Engineer: The target is an ASCH domain-containing protein from Bacillota: MRALSLRPDYAWEVLTGEKVFEYRTWPTKHRGDLLICATAKKIEGFISRHAIVVVEVTDCQKLSDGTYAWKLDNIRCIKPFPVKGQQRLFNVDDSLIEYPCEQDIIVIDGEEYVTDQFFDQYYEALVD

The starting antibody Fv, with its heavy (HC) and light (LC) chains each numbered sequentially: VH: QVQLQESGPGLVAPSQSLSITCTVSGFSLTDYSVNWVRQPPGKGLEWLGMIFDDGDTAYNSALKSRLSISKDNSKSQVFLKMNSLHTDDTARYYCARINLEGDAYWGQGTTVTVSS VL: DIVLTQSPASLSASVGETVTITCRASGNVKDILAWYQQKQGKSPQLLVYYADVLADGVPSRFSGSGSGTQYSLKINSLQPDDFGSYYCQHSKSNRWTFGGGTKLEIK

In silico complex, binder last:
Amino acid sequence: MRALSLRPDYAWEVLTGEKVFEYRTWPTKHRGDLLICATAKKIEGFISRHAIVVVEVTDCQKLSDGTYAWKLDNIRCIKPFPVKGQQRLFNVDDSLIEYPCEQDIIVIDGEEYVTDQFFDQYYEALVD
Amino acid sequence: QVQLQESGPGLVAPSQSLSITCTVSGFSLTDYSVNWVRQPPGKGLEWLGMIFDDGDTAYNSALKSRLSISKDNSKSQVFLKMNSLHTDDTARYYCARINLEGDAYWGQGTTVTVSS
Amino acid sequence: DIVLTQSPASLSASVGETVTITCRASGNVKDILAWYQQKQGKSPQLLVYYADVLADGVPSRFSGSGSGTQYSLKINSLQPDDFGSYYCQHSKSNRWTFGGGTKLEIK
Repeated sequence: MRALSLRPDYAWEVLTGEKVFEYRTWPTKHRGDLLICATAKKIEGFISRHAIVVVEVTDCQKLSDGTYAWKLDNIRCIKPFPVKGQQRLFNVDDSLIEYPCEQDIIVIDGEEYVTDQFFDQYYEALVD
Repeated sequence: QVQLQESGPGLVAPSQSLSITCTVSGFSLTDYSVNWVRQPPGKGLEWLGMIFDDGDTAYNSALKSRLSISKDNSKSQVFLKMNSLHTDDTARYYCARINLEGDAYWGQGTTVTVSS
Repeated sequence: DIVLTQSPASLSASVGETVTITCRASGNVKDILAWYQQKQGKSPQLLVYYADVLADGVPSRFSGSGSGTQYSLKINSLQPDDFGSYYCQHSKSNRWTFGGGTKLEIK
């Protein structure tokens, strides 16, 4: 799966749905699944050095200041796992990606979420 | 286990072209980018350019018109070519697998002397 | 382009002393800053990345700090093996920049 490393705080914002656009100075032709990883920078209250969440890149728009907005959709929680990222996009072995089981997923207003138990076990337990 | 090794011509005449091969082991070029850096005798480090896992390239803007970086993933080789050599291009040339996540693997470097 | 200005250009110190080397960026580098050590005749070795994260195997007497445009490398209790040249480095998605270097010599 193609992957992108973000600062731990920004990777968390993608996970929570607060960040729906990723801003970069470079464009991408990649569409489909993107593994969001947190960098090694330790920021209190966030997860570092791990793959965090899978999203879908649906668009890449050039902005008036010459930067690019990557539209991120279809947030899918995973069991976070250690990863060392690279500059720009990089590859991560799909076999490392483990999704929640059906029992760990609840539906609220047509949207899928992980249970509080799953989130506490796999996300909150890794927070610095 | 991760290793990079440069192989170059040693001595090259001005106005000729430089070709250096970086042979890598312990990792796949389809998974990692590789950088080229040079160091003139007694001087600092100068970044030349890089090749990404997907084959895209980036170059030092001051040298871009003279540089070409390519690779052969199946042979685990990265190539640096520099045209129109000057005596100022005399340096030790390194290839390196460096990321922003704490990995830094450098070759030993190869010395290239540009002299008439 | 970001320009990195290192200070001092050279420094003499004794074993056991504490030294600080600075790197000033011409623009905000957002903690994307690394420090390298290079001993004479050897390849550069990574010490610090993301301004303050030690690379694996680097002794804890090395530390990085700073933010925005001002960064520092501190070396506590200098050892004989610490003498050499030090470079700061910044990278963008398509560009790398090294500082001019600081030569650390034994007094």

Analyst: All structures and binding outcomes here are computed, not measured.

Engineer: HC F52 rests against target R88. Is predicted binding tighter or looser after F52L?

Analyst: Much looser. Leucine still reaches R88, but probably cannot replace a flat aromatic face against arginine's guanidinium group.

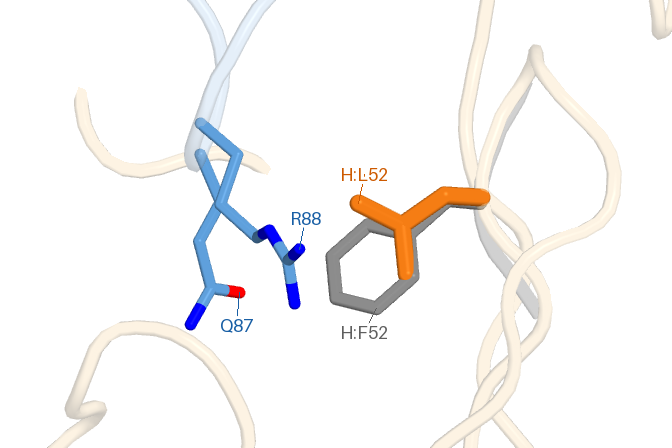
HC F52L near target Q87 and R88, with the old side chain gray, the new one orange and target residues blue. Each close-up shows one of several predicted models, with close polar atoms joined by dashes; the text counts only contacts that most of the models share.

Engineer: HC Y32, in CDR-H1, packs against target Q86. Is modelled binding worse or better with Y32N?

Analyst: Far worse. No reliable pose emerges, so I can only infer that the ring's bulk matters.

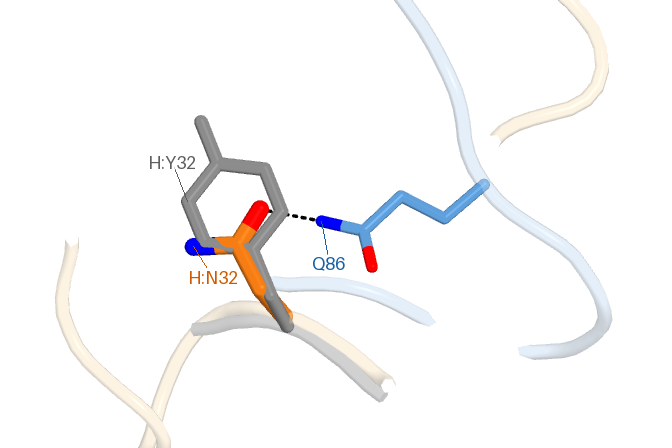
HC Y32N beside target Q86.

Engineer: HC D31 has a backbone hydrogen bond to target Q86. If built, would the D31S mutant beat the starting design?

Analyst: Probably not; it is predicted to fall short. That bond survives, but HC T30 loses its backbone bond to target N91. Aspartate may help position the loop.

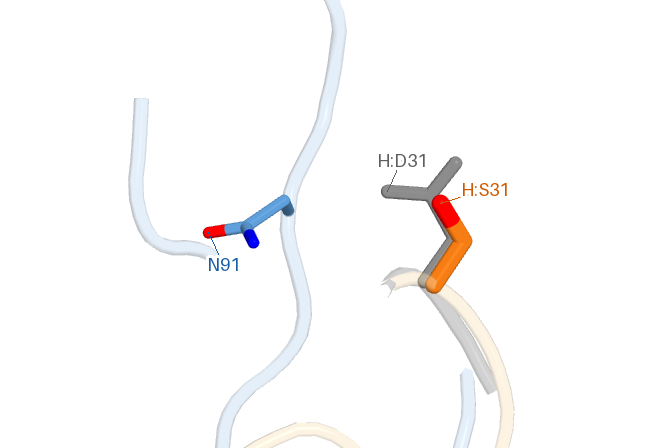
HC D31S beside target N91.

Engineer: HC D103 forms a salt bridge with target K84, and LC Y50 lies against target T39, A40 and K41. True or false: D103T with Y50Q changes predicted binding very little.

Analyst: False; it deteriorates sharply, leaving no trustworthy pose. Losing the charge, the broad ring or both could be responsible.

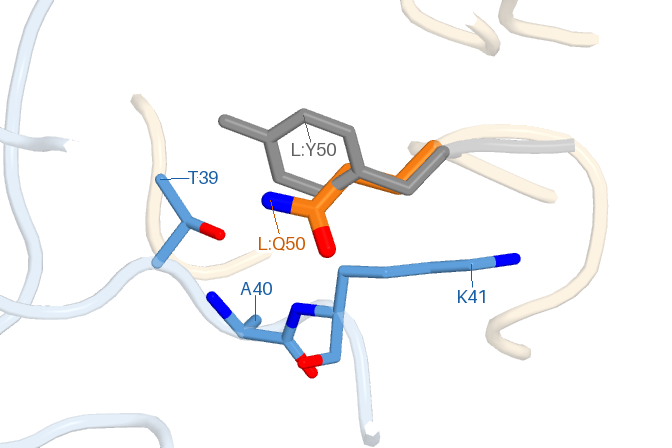
LC Y50Q, laid onto the earlier design's pose, with target T39, A40 and K41.

Engineer: Would HC D103E, at that same salt bridge, bind less well combined with LC N94D? N94 only grazes target Q87 and R88.

Analyst: No, it is expected to bind better, and becomes the current lead. E103 packs against K84, while D94 still only grazes its neighbours. Longer reach or added negative charge near R88 may help, but I cannot separate them.

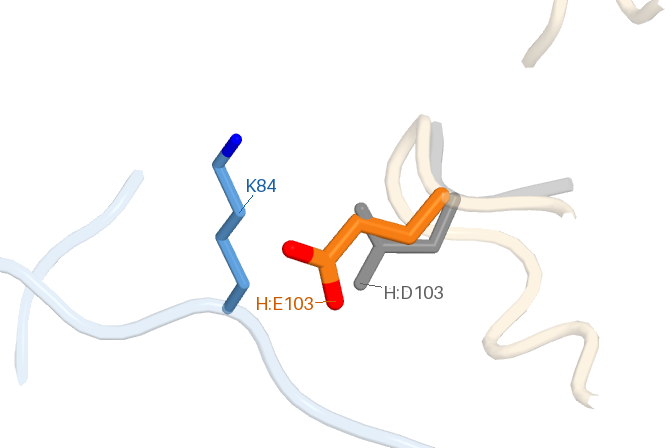
HC D103E beside target K84.

Engineer: Back to HC Y32, against target Q86. Does Y32T reduce the predicted hold?

Analyst: Yes, greatly. Threonine hydrogen-bonds to Q86 and LC D94 meets target R88, but LC K92 and S93 lose contacts with target Q87 and W26. A small polar group seems a poor replacement for the ring.

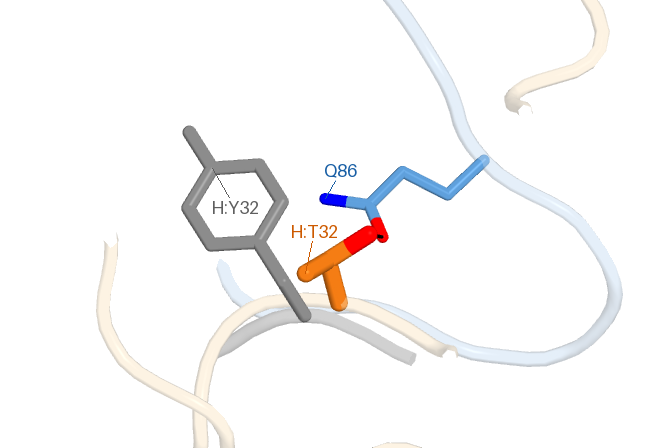
HC Y32T beside target Q86.

Engineer: LC Y49, in the framework, touches target A40 and hydrogen-bonds to R49; LC D94 skims target Q87 and R88. Tighter or looser after Y49N with D94H?

Analyst: Neither, really, by prediction, so the current lead stays. N49 has no stable contact, while H94 hydrogen-bonds to target W26 and packs against Q87 and R88. CDR-H3 contacts also shift. Gains may offset losses.

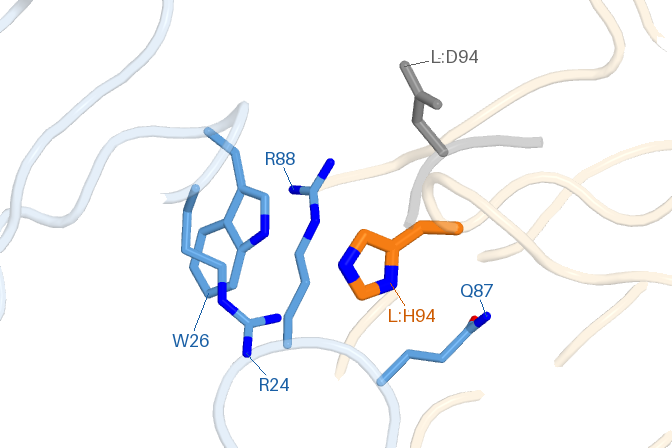
LC D94H with target R24, W26, Q87 and R88, the old binder laid onto the new pose.

Engineer: LC S93 touches target W26 and has a backbone bond to R88, and LC D94 remains peripheral. Is modelled binding worse or better with S93H and D94Y?

Analyst: Much worse. H93 bonds to target T25 and Q87, and Y94 engages W26 and R88, but HC S33 loses its backbone bond to target Q86. Two added rings in CDR-L3 may nudge the antibody out of position.

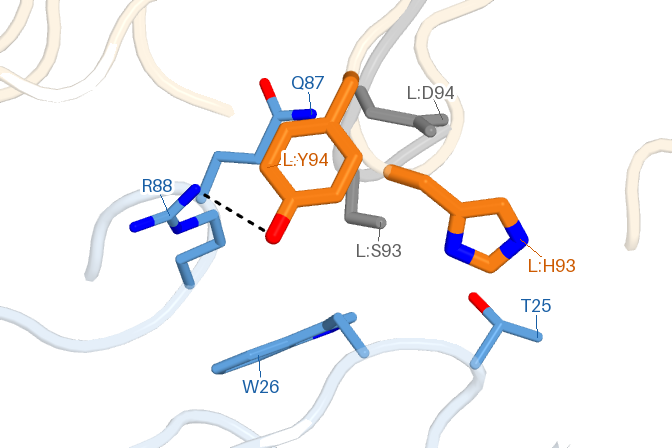
LC S93H and D94Y with target T25, W26, Q87 and R88.

Engineer: Would F52H, changing the HC ring against target R88, beat the current lead?

Analyst: Probably not; the prediction falls far short. Histidine packs against and hydrogen-bonds to R88, but backbone bonds to target N91, Q86 and Q87 disappear. Since leucine also does poorly, the site seems to prefer a ring that is nonpolar.

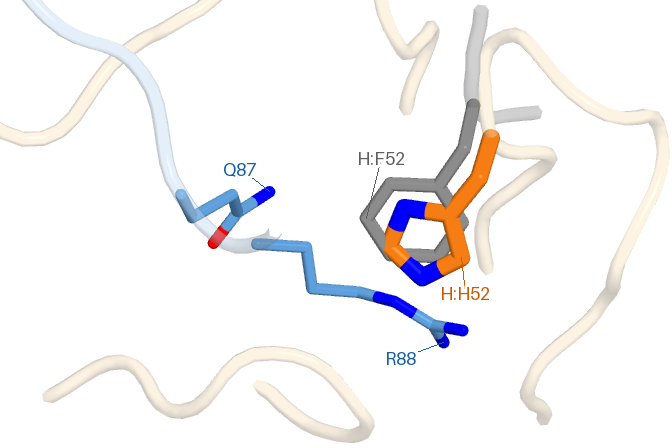
HC F52H near target Q87 and R88.

Engineer: HC D53, in CDR-H2, forms a salt bridge with target R2. True or false: D53F hardly changes predicted binding.

Analyst: False; it deteriorates. Phenylalanine contacts target R2, L89, F90 and N91, but the bridge goes, as do bonds from HC T30 and D31 to N91. The extra packing apparently cannot repay those polar losses.

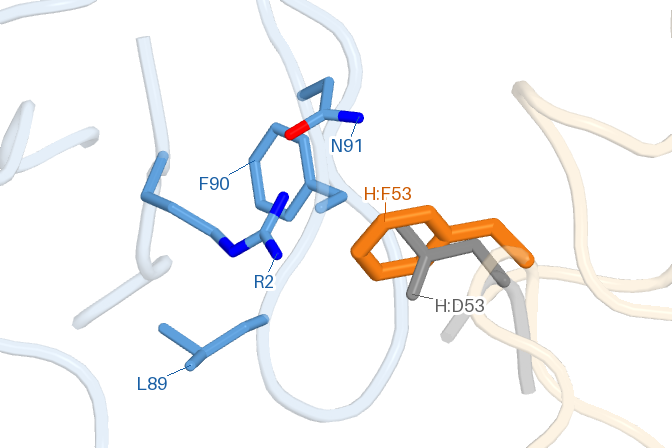
HC D53F with target R2, L89, F90 and N91.

Engineer: LC V53, in CDR-L2, scarcely reaches target A40 and R49. Would V53L bind less well?

Analyst: No, it is predicted to bind better, and joins the current lead. Leucine packs against target A40 and K42, so its extra length probably fills spare space. Elsewhere, LC S91 replaces K92 in bonding to target Q87, and LC S93 leaves W26.

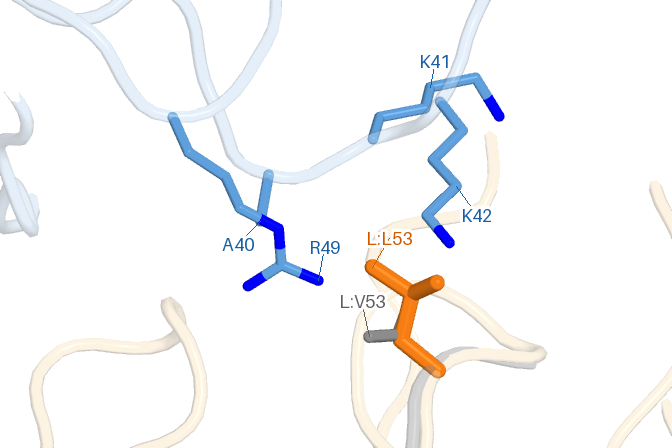
LC V53L with target A40, K41, K42 and R49.

Engineer: Does HC Y32D, again at the ring against target Q86, weaken the modelled hold?

Analyst: Yes, severely. Aspartate hardly reaches Q86, and contacts from HC E101 to target T39 and LC S91 to Q87 vanish. Like asparagine and threonine, it is probably too small.

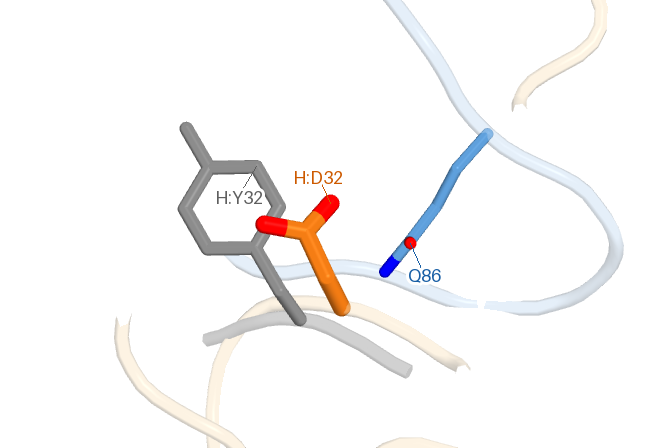
HC Y32D beside target Q86.

Engineer: Next door, HC S33 has a backbone bond to target Q86. Tighter or looser after S33N?

Analyst: Tighter, in the prediction, making this the current lead. Asparagine keeps that bond, adds packing and another hydrogen bond to Q86, and bonds to the target's Q87 backbone. HC D53 also gains Q86 and LC W96 packs against Q87, though HC Y32 leaves Q86. The amide, both donor and acceptor, likely suits these glutamines.

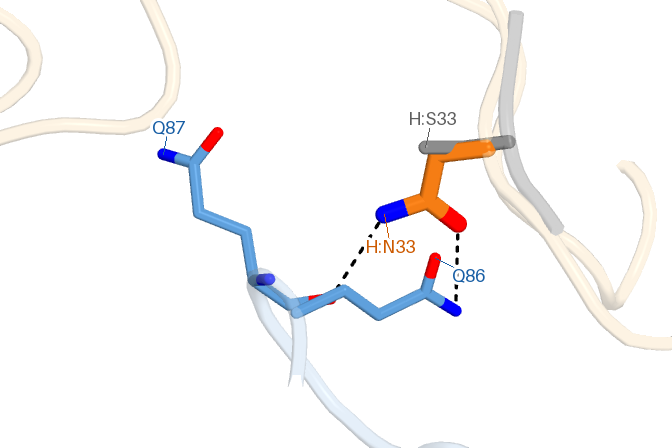
HC S33N with target Q86 and Q87.

Engineer: HC E101, in CDR-H3, lies against target T39 and G85 and bonds to the A40 backbone. Is predicted binding worse or better with E101N?

Analyst: Worse. Asparagine keeps the A40 bond and touches target K84, but loses T39 and G85, despite a new bond from LC D94 to target Q87. Glutamate's length, or its charge near lysines, may matter.

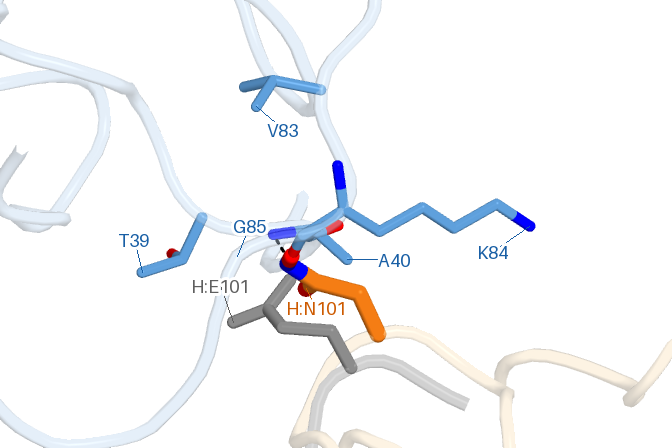
HC E101N with target T39, A40, V83, K84 and G85.

Engineer: LC D56 forms a salt bridge with target K84, and LC D94 now forms one with R88. Would D56N with D94E beat the current lead?

Analyst: Probably not; they are predicted to be even, so the lead stands. E94 keeps its bridge, while N56 loses steady contact and LC W96 stops packing against target Q87. The D56 bridge may be dispensable, unless E94 compensates.

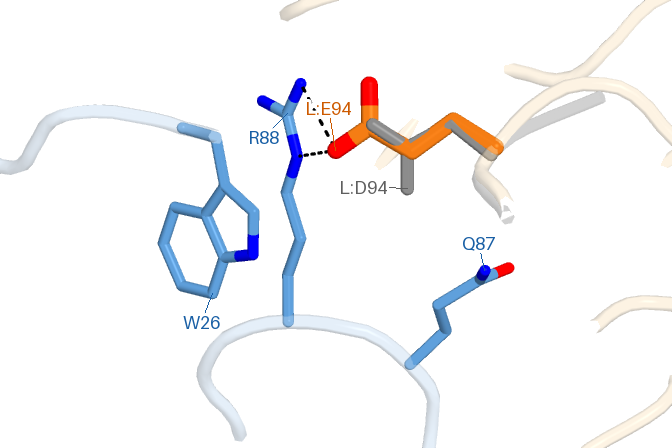
LC D94E with target W26, Q87 and R88.

Engineer: Which design is best overall?

Analyst: The one carrying HC S33N and D103E with LC V53L and N94D. It has a confidently modelled interface and far better predicted binding than the start: VH: QVQLQESGPGLVAPSQSLSITCTVSGFSLTDYNVNWVRQPPGKGLEWLGMIFDDGDTAYNSALKSRLSISKDNSKSQVFLKMNSLHTDDTARYYCARINLEGEAYWGQGTTVTVSS VL: DIVLTQSPASLSASVGETVTITCRASGNVKDILAWYQQKQGKSPQLLVYYADLLADGVPSRFSGSGSGTQYSLKINSLQPDDFGSYYCQHSKSDRWTFGGGTKLEIK

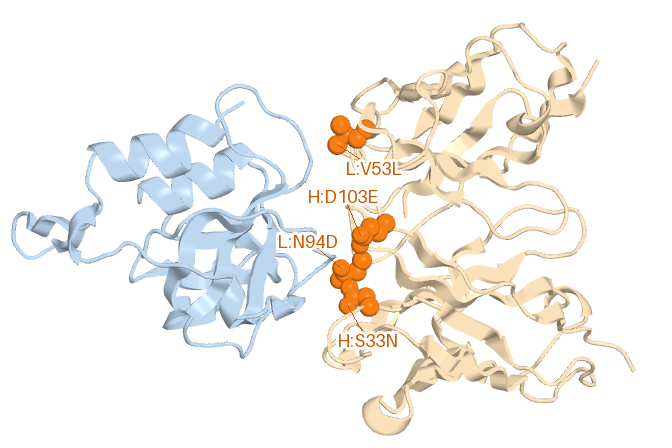
The final complex, with the target pale blue, the binder pale orange and side chains that differ from the start as orange spheres.

Engineer: What does this target want from a binder?

Analyst: The predictions favor a close polar fit to its K84 to R88 loop. Target Q86 and Q87 suit an amide at HC 33, supported by LC W96. R88 suits phenylalanine at HC 52, with acids at HC 56 and LC 94. Acids at HC 53, HC 103 and LC 31 meet target R2, K84 and K41. Along target T39 to K41, the favored design uses glutamate at HC 101, tyrosine at LC 50 and leucine at LC 53.

They also favor keeping HC D31 and Y32, although Y32 is only varied before N33 takes over its Q86 packing. Avoid small polar residues at HC 32, leucine or histidine at HC 52, phenylalanine at HC 53, asparagine at HC 101, and paired rings at LC 93 and 94. New contacts tend not to pay when they cost the hydrogen bonds to target Q86 and N91.